# Side-chain replacements in an antibody Fv directed at a DUF5026 domain-containing protein

The target was a DUF5026 domain-containing protein from uncultured Selenomonas sp.

Target sequence: MALVITKESPLFDLEKIGVGDFVRARHRTWKEHINGIVVYVCAEKAQIVYLPKIHRATRYFTIRAQEIQNGEWAIVHSRDLASVEKVEMTNGYD

Starting heavy (HC) and light (LC) variable domains, each numbered sequentially: VH: EVKLEESGGGLVQAGGSMKLSCVASGFTLSLAHMNWVRQSPEKGLEWVAEIENNVFGSATHYAESVKGRFSISRDDSRSTVYLQMNNLRAEDTGIYYCTRDEDFPGRFLGYWGQGTSVTVSS VL: DIVLTQSPASLAVSPGQRATISCRPSESVDDEVLDYLNWFQQKPGQPPKLLIYAASNLESGVPARFTGSGSGTDFSLNIHPMEEDDIAMYFCQQSYDDKRTFGGGTKLEIK

The two are predicted to dock like this:
């Protein structure tokens, strides 16, 4: 049995992302970005609440650290709305 | 692997009550959006109830046909979702599925249990 | 409530040929991010299985012969080439609003 992993497991840096942070994110399968607020985060995943236009069924989505490492997300993140950090999709996924 | 196992179905008389259980494994139930969906020959597939992520207060929503009679709830320590069904009617007869949404917009009802059969006799 | 009208109710297709199933929501299920229209397959004695989400995205493990298309109020599921393993009921489903509804289903058979 062999487990092939990177030197580091892909994990969120909890000093850089936290509850209350602003996120504008697009998954590679979405037509557009969704703007939201981080409402839960741990080492492996972050949950984002957003305000759907007219939906009430599901108001959350999850961004997983592994998905970011896989290049599946375009993300604009800001803690204070004065500075931003960006994650870009990689060519390996588009 | 996500797994959902329903139980508690059976025969019940009209006007009676029944409580269904759904034991969940392979994910953290308190962070999931959970549903009940039923199926009958007459009505086909019909969404029944949902309970939202516990982080946001576990809000519940119901189909109009069951509102006031059914109650969805969750016990996170037992990783179990419940459907309390009161004042049952013949039209409540069907197979009841426990489902979990995927955690992206557009990927709803992605995981299903095997279902538990409910028969309401008059 | 958003009503999903599926057609045809029953369809028989020769092996290797194309099966096409239509789903027409009574109002648009598009919010500019995606179309909230899913397709499910159900074989006898089994729960529904998600095939396609957000109109056109294949669920993991679903064969590429399944194709979803359409937007807004007009969607279709295409199966090409048709195989015996594809004999099942097929349902469209919307999660655009909080009432979630299913189409009436299409029974797909081998001709």
């Amino acid at each position: 049995m062999a487990l092939v992993i990177t030197k580091e497991s892909p994990l969120f840096d909890l000093e850089k992302i936290g509850v209350g942070d602003f996120v504008r994110a697009r998954h590679r399968t979405w037509k557009e970005h969704i703007n939201g607020i981080v409402v839960y985060v741990c080492a492996e995943k972050a949950q984002i609440v957003y305000l759907p236009k007219i939906h009430r069924a599901t108001r959350y989505f999850t961004i997983r650290a592994q998905e970011i490492q896989n290049g599946e997300w375009a993300i604009v993140h800001s803690r204070d709305l004065a500075s931003v950090e960006k994650v870009e999709m990689t060519n390996g996924y588009d | 692997e996500v797994k959902l196992e329903e139980s508690g179905g059976g025969l019940v008389q009209a006007g009676g009550s029944m409580k269904l259980s759904c034991v969940a494994s392979g994910f953290t139930l308190s962070l999931a959006h959970m549903n009940w969906v039923r199926q009958s020959p007459e009505k086909g597939l019909e969404w029944v109830a949902e309970i939202e992520n516990n982080v946001f207060g576990s809000a519940t929503h119901y189909a109009e046909s069951v509102k006031g009679r059914f109650s969805i709830s969750r016990d996170d320590s037992r990783s179990t979702v419940y459907l309390q069904m009161n004042n049952l009617r013949a039209e409540d007869t069907g197979i009841y599925y426990c489902t979990r949404d995927e955690d992206f917009p557009g990927r709803f009802l992605g995981y299903w249990g095997q279902g538990t059969s409910v028969t309401v006799s008059s | 409530d958003i009503v999903l009208t599926q057609s045809p109710a029953s369809l028989a297709v020769s092996p290797g040929q194309r099966a096409t199933i239509s789903c027409r929501p009574s109002e648009s299920v598009d919010d500019e991010v995606l179309d909230y229209l899913n397709w499910f397959q159900q074989k006898p004695g089994q729960p529904p299985k998600l095939l396609i989400y957000a109109a056109s995205n294949l669920e993991s493990g679903v064969p590429a012969r399944f194709t979803g298309s359409g937007s807004g109020t007009d969607f279709s599921l295409n199966i090409h080439p048709m195989e015996e393993d594809d004999i099942a009921m097929y349902f469209c489903q919307q999660s655009y609003d909080d009432k979630r509804t299913f189409g009436g289903g299409t029974k797909l058979e081998i001709k």

All structures and binding effects described here came from computation rather than measurement.

## The central loop, CDR-H3, and its flanks

HC Ala32→Leu + Glu102→Ser + Asp103→Glu was expected to enhance affinity. In CDR-H3, HC Asp103 had hydrogen-bonded to target Thr62 and formed a salt bridge with Arg64. The longer glutamate kept these interactions and also reached target Lys45 and Tyr60, plausibly a better fit to this basic patch. HC Leu32 grazed target Gln47 and Tyr60, position 102 made no steady contact, and HC Asn53 lost its hydrogen bond to Gln47. No replacement could be credited alone, and the whole variant became the parent sequence.

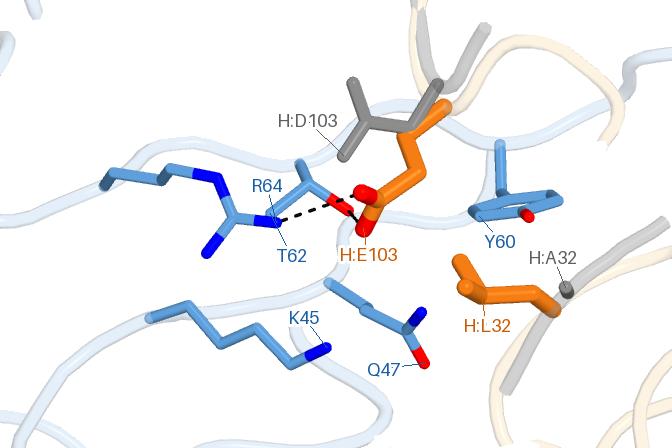
HC Asp103→Glu and Ala32→Leu near target Lys45, Tyr60, Thr62 and Arg64, with old side chains gray, new ones orange and target residues blue. Throughout, dashed lines are the polar contacts of just the one model drawn; only those that persist from model to model count as bonds in the text.

Predicted affinity was lower for HC Val55→Gly + LC Leu34→His + Tyr96→Arg. Glycine gave up the packing of HC Val55 against target Val39, and histidine only brushed target Trp30, where leucine had rested. LC Arg96 met target Ile54 much as tyrosine had. Reduced nonpolar contact may have contributed, and the parent sequence was kept.

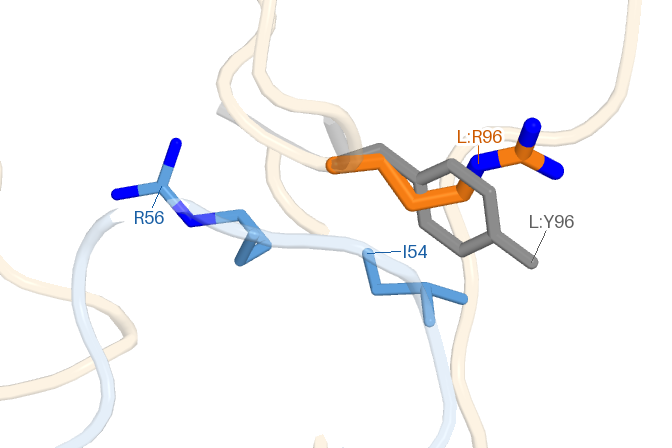
LC Tyr96→Arg beside target Ile54 and Arg56.

HC Phe104→Trp + LC Leu34→Tyr left predicted affinity essentially unchanged and was not adopted. Like phenylalanine, HC Trp104 lay against target His27, Trp30 and Trp73, while LC Tyr34 preserved the contact with Trp30. This aromatic surface apparently accommodated larger rings without rewarding them.

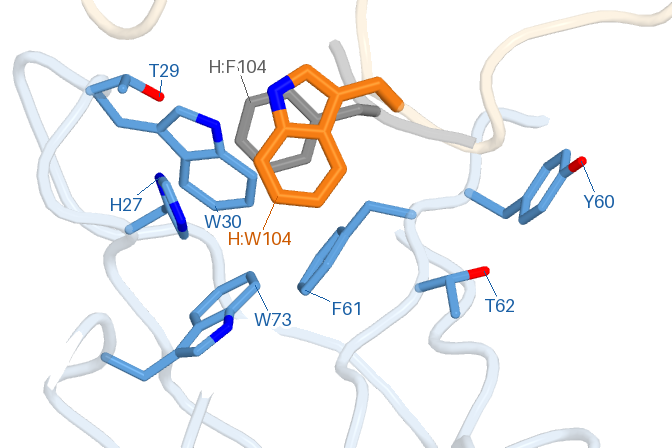
HC Phe104→Trp among target His27, Trp30 and Trp73.

HC Asp101→Gln + Glu103→Lys + LC Leu34→Glu was far inferior by the score and was discarded. The complex could not be modelled with confidence, so the new contacts were unknown. Previously, HC Asp101 had grazed target Thr58 and LC Leu34 had rested on Trp30. Repulsion was a plausible explanation, since lysine put a positive charge where HC Glu103 had paired with target Lys45 and Arg64.

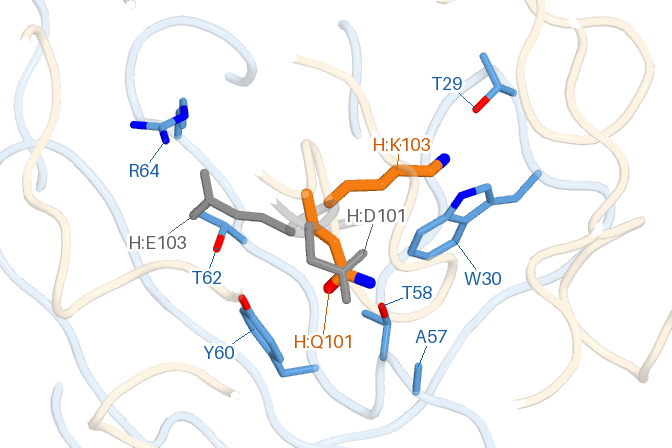
HC Glu103→Lys and Asp101→Gln laid onto the parent sequence's pose, near target Thr58, Thr62 and Arg64.

## CDR-H2 and the target strands

The predicted effect of HC Val55→Leu + LC Tyr36→Val was negative. Leucine retained the contact with target Val39 and added Tyr40, but LC Val36 scarcely reached target Arg56, against which tyrosine had packed. The added contact may not have repaid the loss of the ring, and the parent sequence stood.

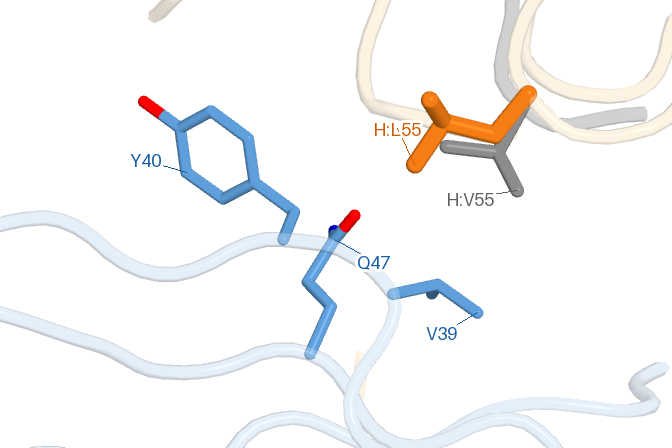
HC Val55→Leu beside target Val39 and Tyr40.

HC Phe56→Glu + LC Tyr36→Trp was expected to reduce affinity and was set aside. HC Phe56 had covered target Val49, Arg59 and Tyr60, whereas glutamate touched them only lightly and formed no salt bridge with the arginine. LC Trp36 left target Arg56 and merely skimmed Tyr50. Both positions thus lost packing, which probably accounted for the decline.

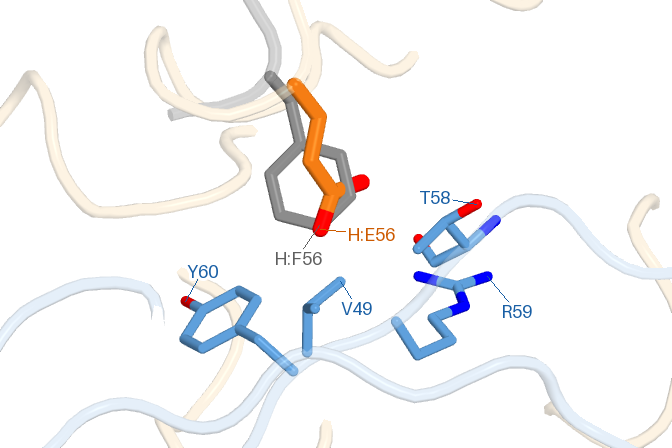
HC Phe56→Glu facing target Val49, Arg59 and Tyr60.

## CDR-H3 and the target segment from Thr58 to Arg64

With HC Glu103→Leu + LC Leu34→Gln + Asp98→Ser, predicted affinity was lower, so the parent sequence remained. Leucine kept the backbone hydrogen bond to target Thr62 but could not form salt bridges with Lys45 and Arg64. LC Gln34 only grazed target Trp30 and Lys31, and LC Ser98 lost the aspartate's light contact with target residues 55–57. HC Asn53 regained its bond to target Gln47, while HC Phe104 lost Trp30. The result was consistent with a preference for an acid at HC 103.

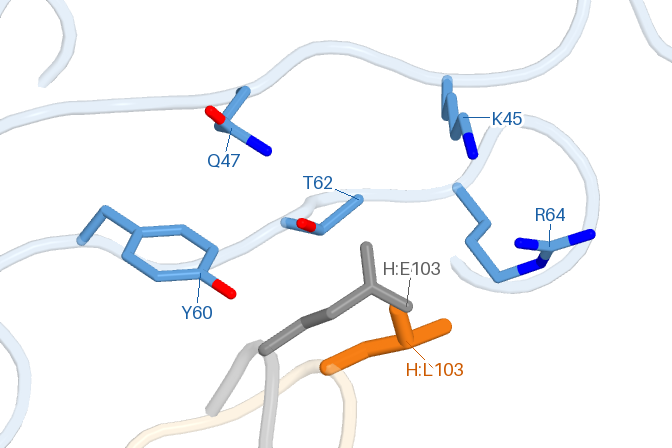
HC Glu103→Leu near target Lys45, Thr62 and Arg64.

HC Pro105→Asp + Gly106→Ser was superior by the score and became the parent sequence. Aspartate gave up most of the proline's packing on target Trp30, Tyr50 and Phe61. However, where glycine had made no steady contact, HC Ser106 hydrogen-bonded to target Arg59 through its backbone and to the Tyr60 main chain through both backbone and hydroxyl. HC His33 gained bonds to target Thr58 and Tyr60, and HC Glu50 took over the Arg59 salt bridge from HC Glu52. Removing the rigid proline may have let the loop settle along the target strand.

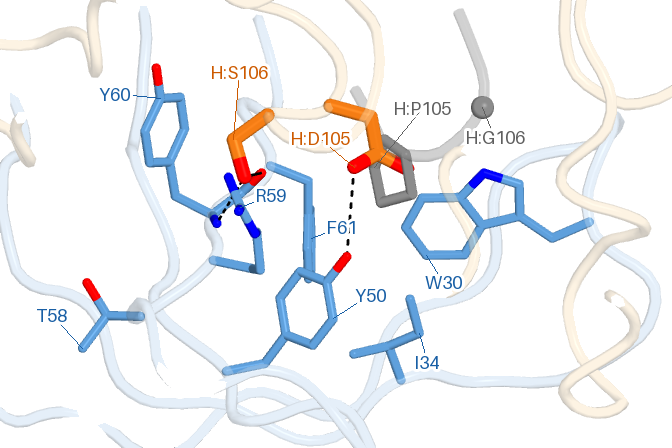
HC Pro105→Asp and Gly106→Ser beside target Trp30, Tyr50, Arg59, Tyr60 and Phe61.

HC Phe104→Leu + Ser106→Gly was expected to reduce affinity sharply and was not retained. Leucine still contacted target His27, Trp30 and Trp73, but lacked the phenylalanine's backbone bond to Thr62. Glycine lost the serine's bonds to target Arg59 and Tyr60, and the salt bridge from HC Glu50 disappeared. This suggested that the serine mattered, although loss of the ring at HC 104 could also have contributed.

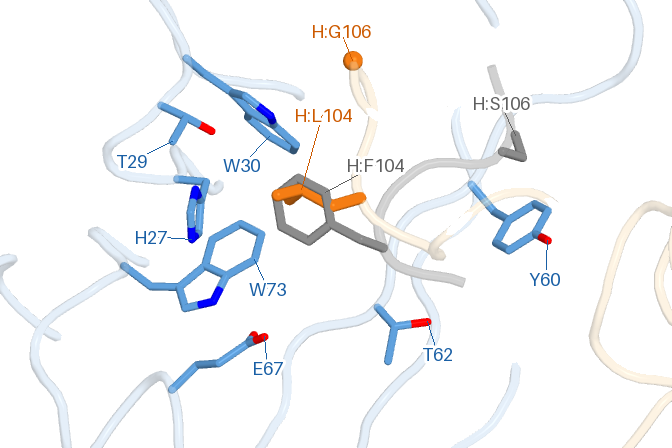
HC Phe104→Leu and Ser106→Gly near target His27, Trp30, Tyr60 and Trp73.

## The surrounding HC and LC loops

A strongly negative effect was predicted for HC Leu31→Val + LC Leu34→Ile, and the parent sequence was kept. HC Val31 preserved the packing on target Tyr40 and the backbone bond to Gln47, and LC Ile34 still lay on Trp30. Elsewhere, HC Glu103 lost packing on target Thr62 and HC Arg107 its bond to His55. Both new side chains branch close to the backbone and might have strained their loops, but the contacts did not explain so large a decline.

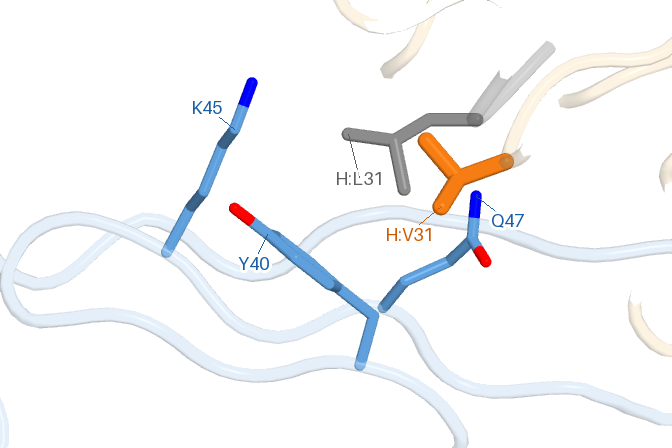
HC Leu31→Val beside target Tyr40 and Gln47.

LC Leu34→Pro + Tyr96→Leu was inferior by the score and was dropped. LC Leu96 reproduced the tyrosine's packing on target Ile54 and backbone bond to His55. Proline left target Trp30 and only brushed Lys31 and Glu32, perhaps by reshaping CDR-L1. The salt bridge from LC Asp30 to target Lys31 was also lost, as was the contact of HC Arg107 with His55.

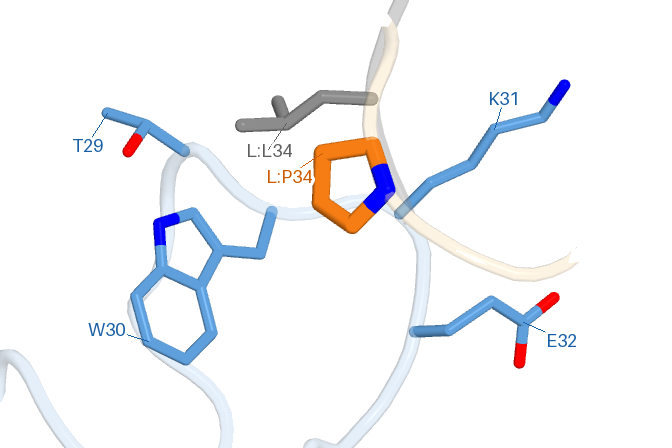
LC Leu34→Pro near target Trp30, Lys31 and Glu32.

Predicted affinity was about the same with HC Glu50→Ala + Asn53→Arg, leaving the parent sequence in place. Alanine removed the salt bridge to target Arg59. HC Arg53 hydrogen-bonded to target Gln47 and packed against Gln47 and Tyr60, which asparagine had only grazed, while HC Val55 and Phe56 lost contact with target Val39 and Val49, respectively. Gains and losses may have cancelled.

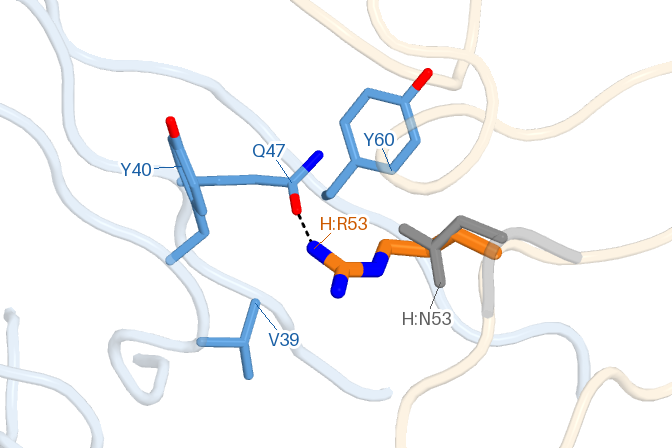
HC Asn53→Arg beside target Gln47 and Tyr60.

The predicted effect of HC Leu32→Gly + Ser102→Val + LC Asp30→Glu was neutral, and it was not carried forward. Glycine weakened the leucine's packing on target Tyr60, and valine lost the serine's faint contact with that ring. LC Glu30 maintained the salt bridge to target Lys31. These positions appeared fairly tolerant.

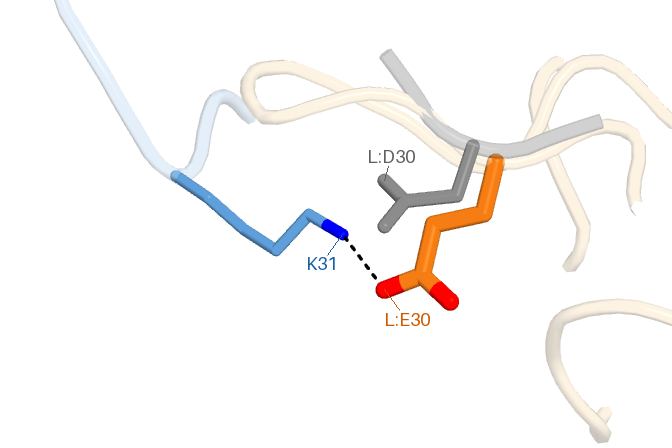
LC Asp30→Glu with target Lys31.

## The target's Tyr60 strand and flanking loops

For HC Ser106→Met + LC Glu32→Arg, predicted affinity was much lower, and the parent sequence stood. Methionine packed on target Tyr60 but made none of the serine's hydrogen bonds, and the HC His33 bond to Tyr60 and HC Glu50 salt bridge to Arg59 were lost. LC Glu32 had lightly touched target Lys31 and Glu32, whereas arginine brought a like charge near target Lys53. Both repulsion and disruption of the serine's network were plausible causes.

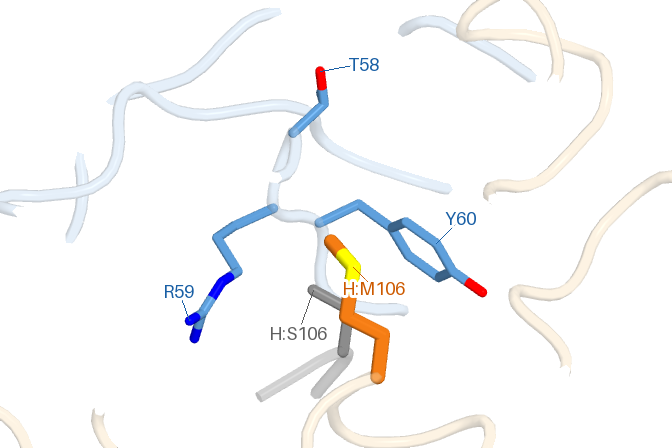
HC Ser106→Met beside target Thr58, Arg59 and Tyr60.

LC Leu34→Asn + Asp35→Ser was expected to enhance affinity and became the parent sequence. Asparagine only skimmed target Thr29 and Trp30, giving up the leucine's packing, and both LC 35 and LC Asp30 lost their salt bridges to target Lys31. LC Glu32 gained packing on target Glu32, and HC Asn53 recovered its bond to Gln47. These contacts did not readily explain the gain, though the small polar pair may have suited the loop's conformation.

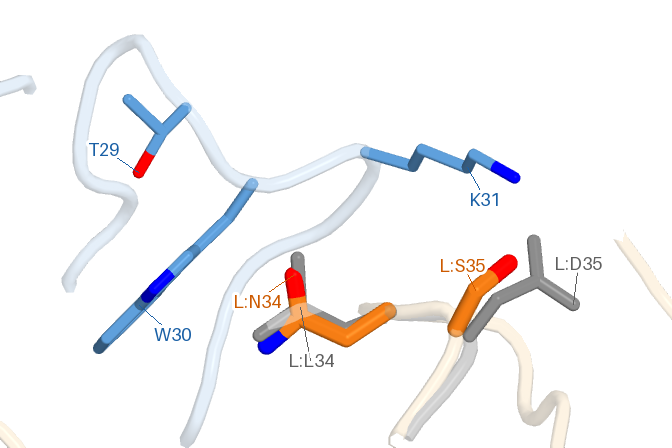
LC Leu34→Asn and Asp35→Ser near target Thr29, Trp30 and Lys31.

LC Ser35→Lys + Asp98→Gln was far inferior by the score and was not adopted. In the parent sequence, LC Asp98 had packed on target His55 and Arg56, formed a salt bridge with Arg56 and hydrogen-bonded to the backbone of Arg56 and Ala57. Neutral glutamine kept only light contact. LC Lys35 made no steady contact where serine had grazed target Lys31, and HC Asn53 lost its bond to Gln47. Removing the acid beside this basic loop was a likely contributor.

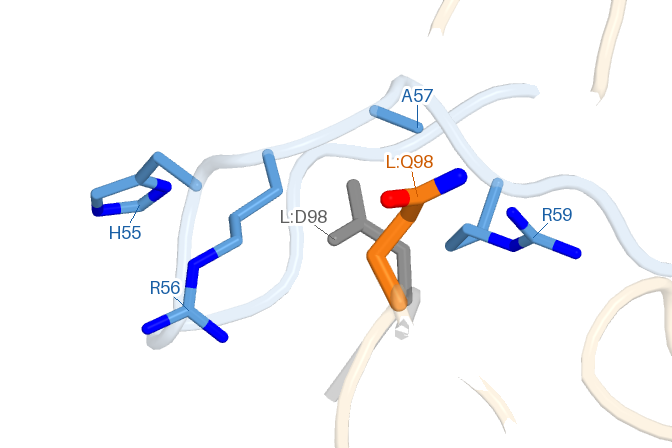
LC Asp98→Gln beside target His55, Arg56 and Ala57.

## The interface as a whole

The best design carried HC Ala32→Leu + Glu102→Ser + Asp103→Glu + Pro105→Asp + Gly106→Ser and LC Leu34→Asn + Asp35→Ser. It was far superior to the starting design by the score, and its interface was modelled with confidence.

Its sequence was: VH: EVKLEESGGGLVQAGGSMKLSCVASGFTLSLLHMNWVRQSPEKGLEWVAEIENNVFGSATHYAESVKGRFSISRDDSRSTVYLQMNNLRAEDTGIYYCTRDSEFDSRFLGYWGQGTSVTVSS VL: DIVLTQSPASLAVSPGQRATISCRPSESVDDEVNSYLNWFQQKPGQPPKLLIYAASNLESGVPARFTGSGSGTDFSLNIHPMEEDDIAMYFCQQSYDDKRTFGGGTKLEIK

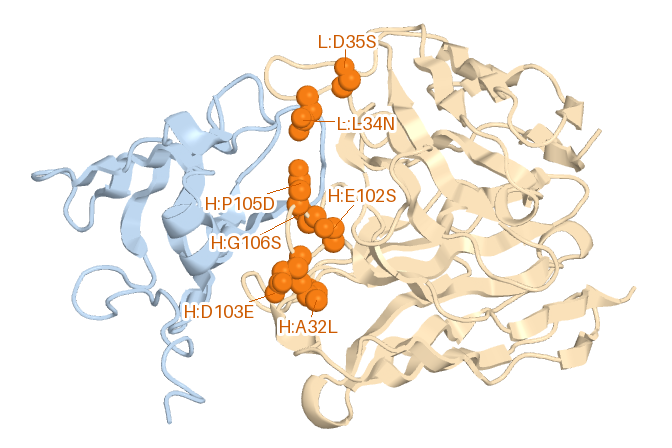
The whole final complex, with the target pale blue, the binder pale orange and side chains that differ from the start as orange spheres.

Although no variant isolated a single replacement, the predictions favored a CDR-H3 hydrogen-bonded along target Arg59–Thr62. This called for a small hydroxyl side chain at HC 106, accompanied by Asp105, which bonded to target Tyr50 in the best design. They also favored glutamate at HC 103 facing target Lys45 and Arg64, an aromatic ring at HC 104 against His27, Trp30 and Trp73, and aspartate at LC 98 beside Arg56.

Around this core, the predictions favored keeping HC Leu31, Val55 and Phe56 on the target surface formed by Val39, Tyr40 and Val49, along with LC Tyr36 and Tyr96. The small polar pair Asn34 and Ser35 was preferred in LC CDR1, where packing on target Trp30 did not reliably track the outcome. The changes to avoid, by these predictions, were removing the acids at HC 103 and LC 98, placing positive charges near the target's lysines and arginines, and substituting glycine or a bulky side chain for HC Ser106.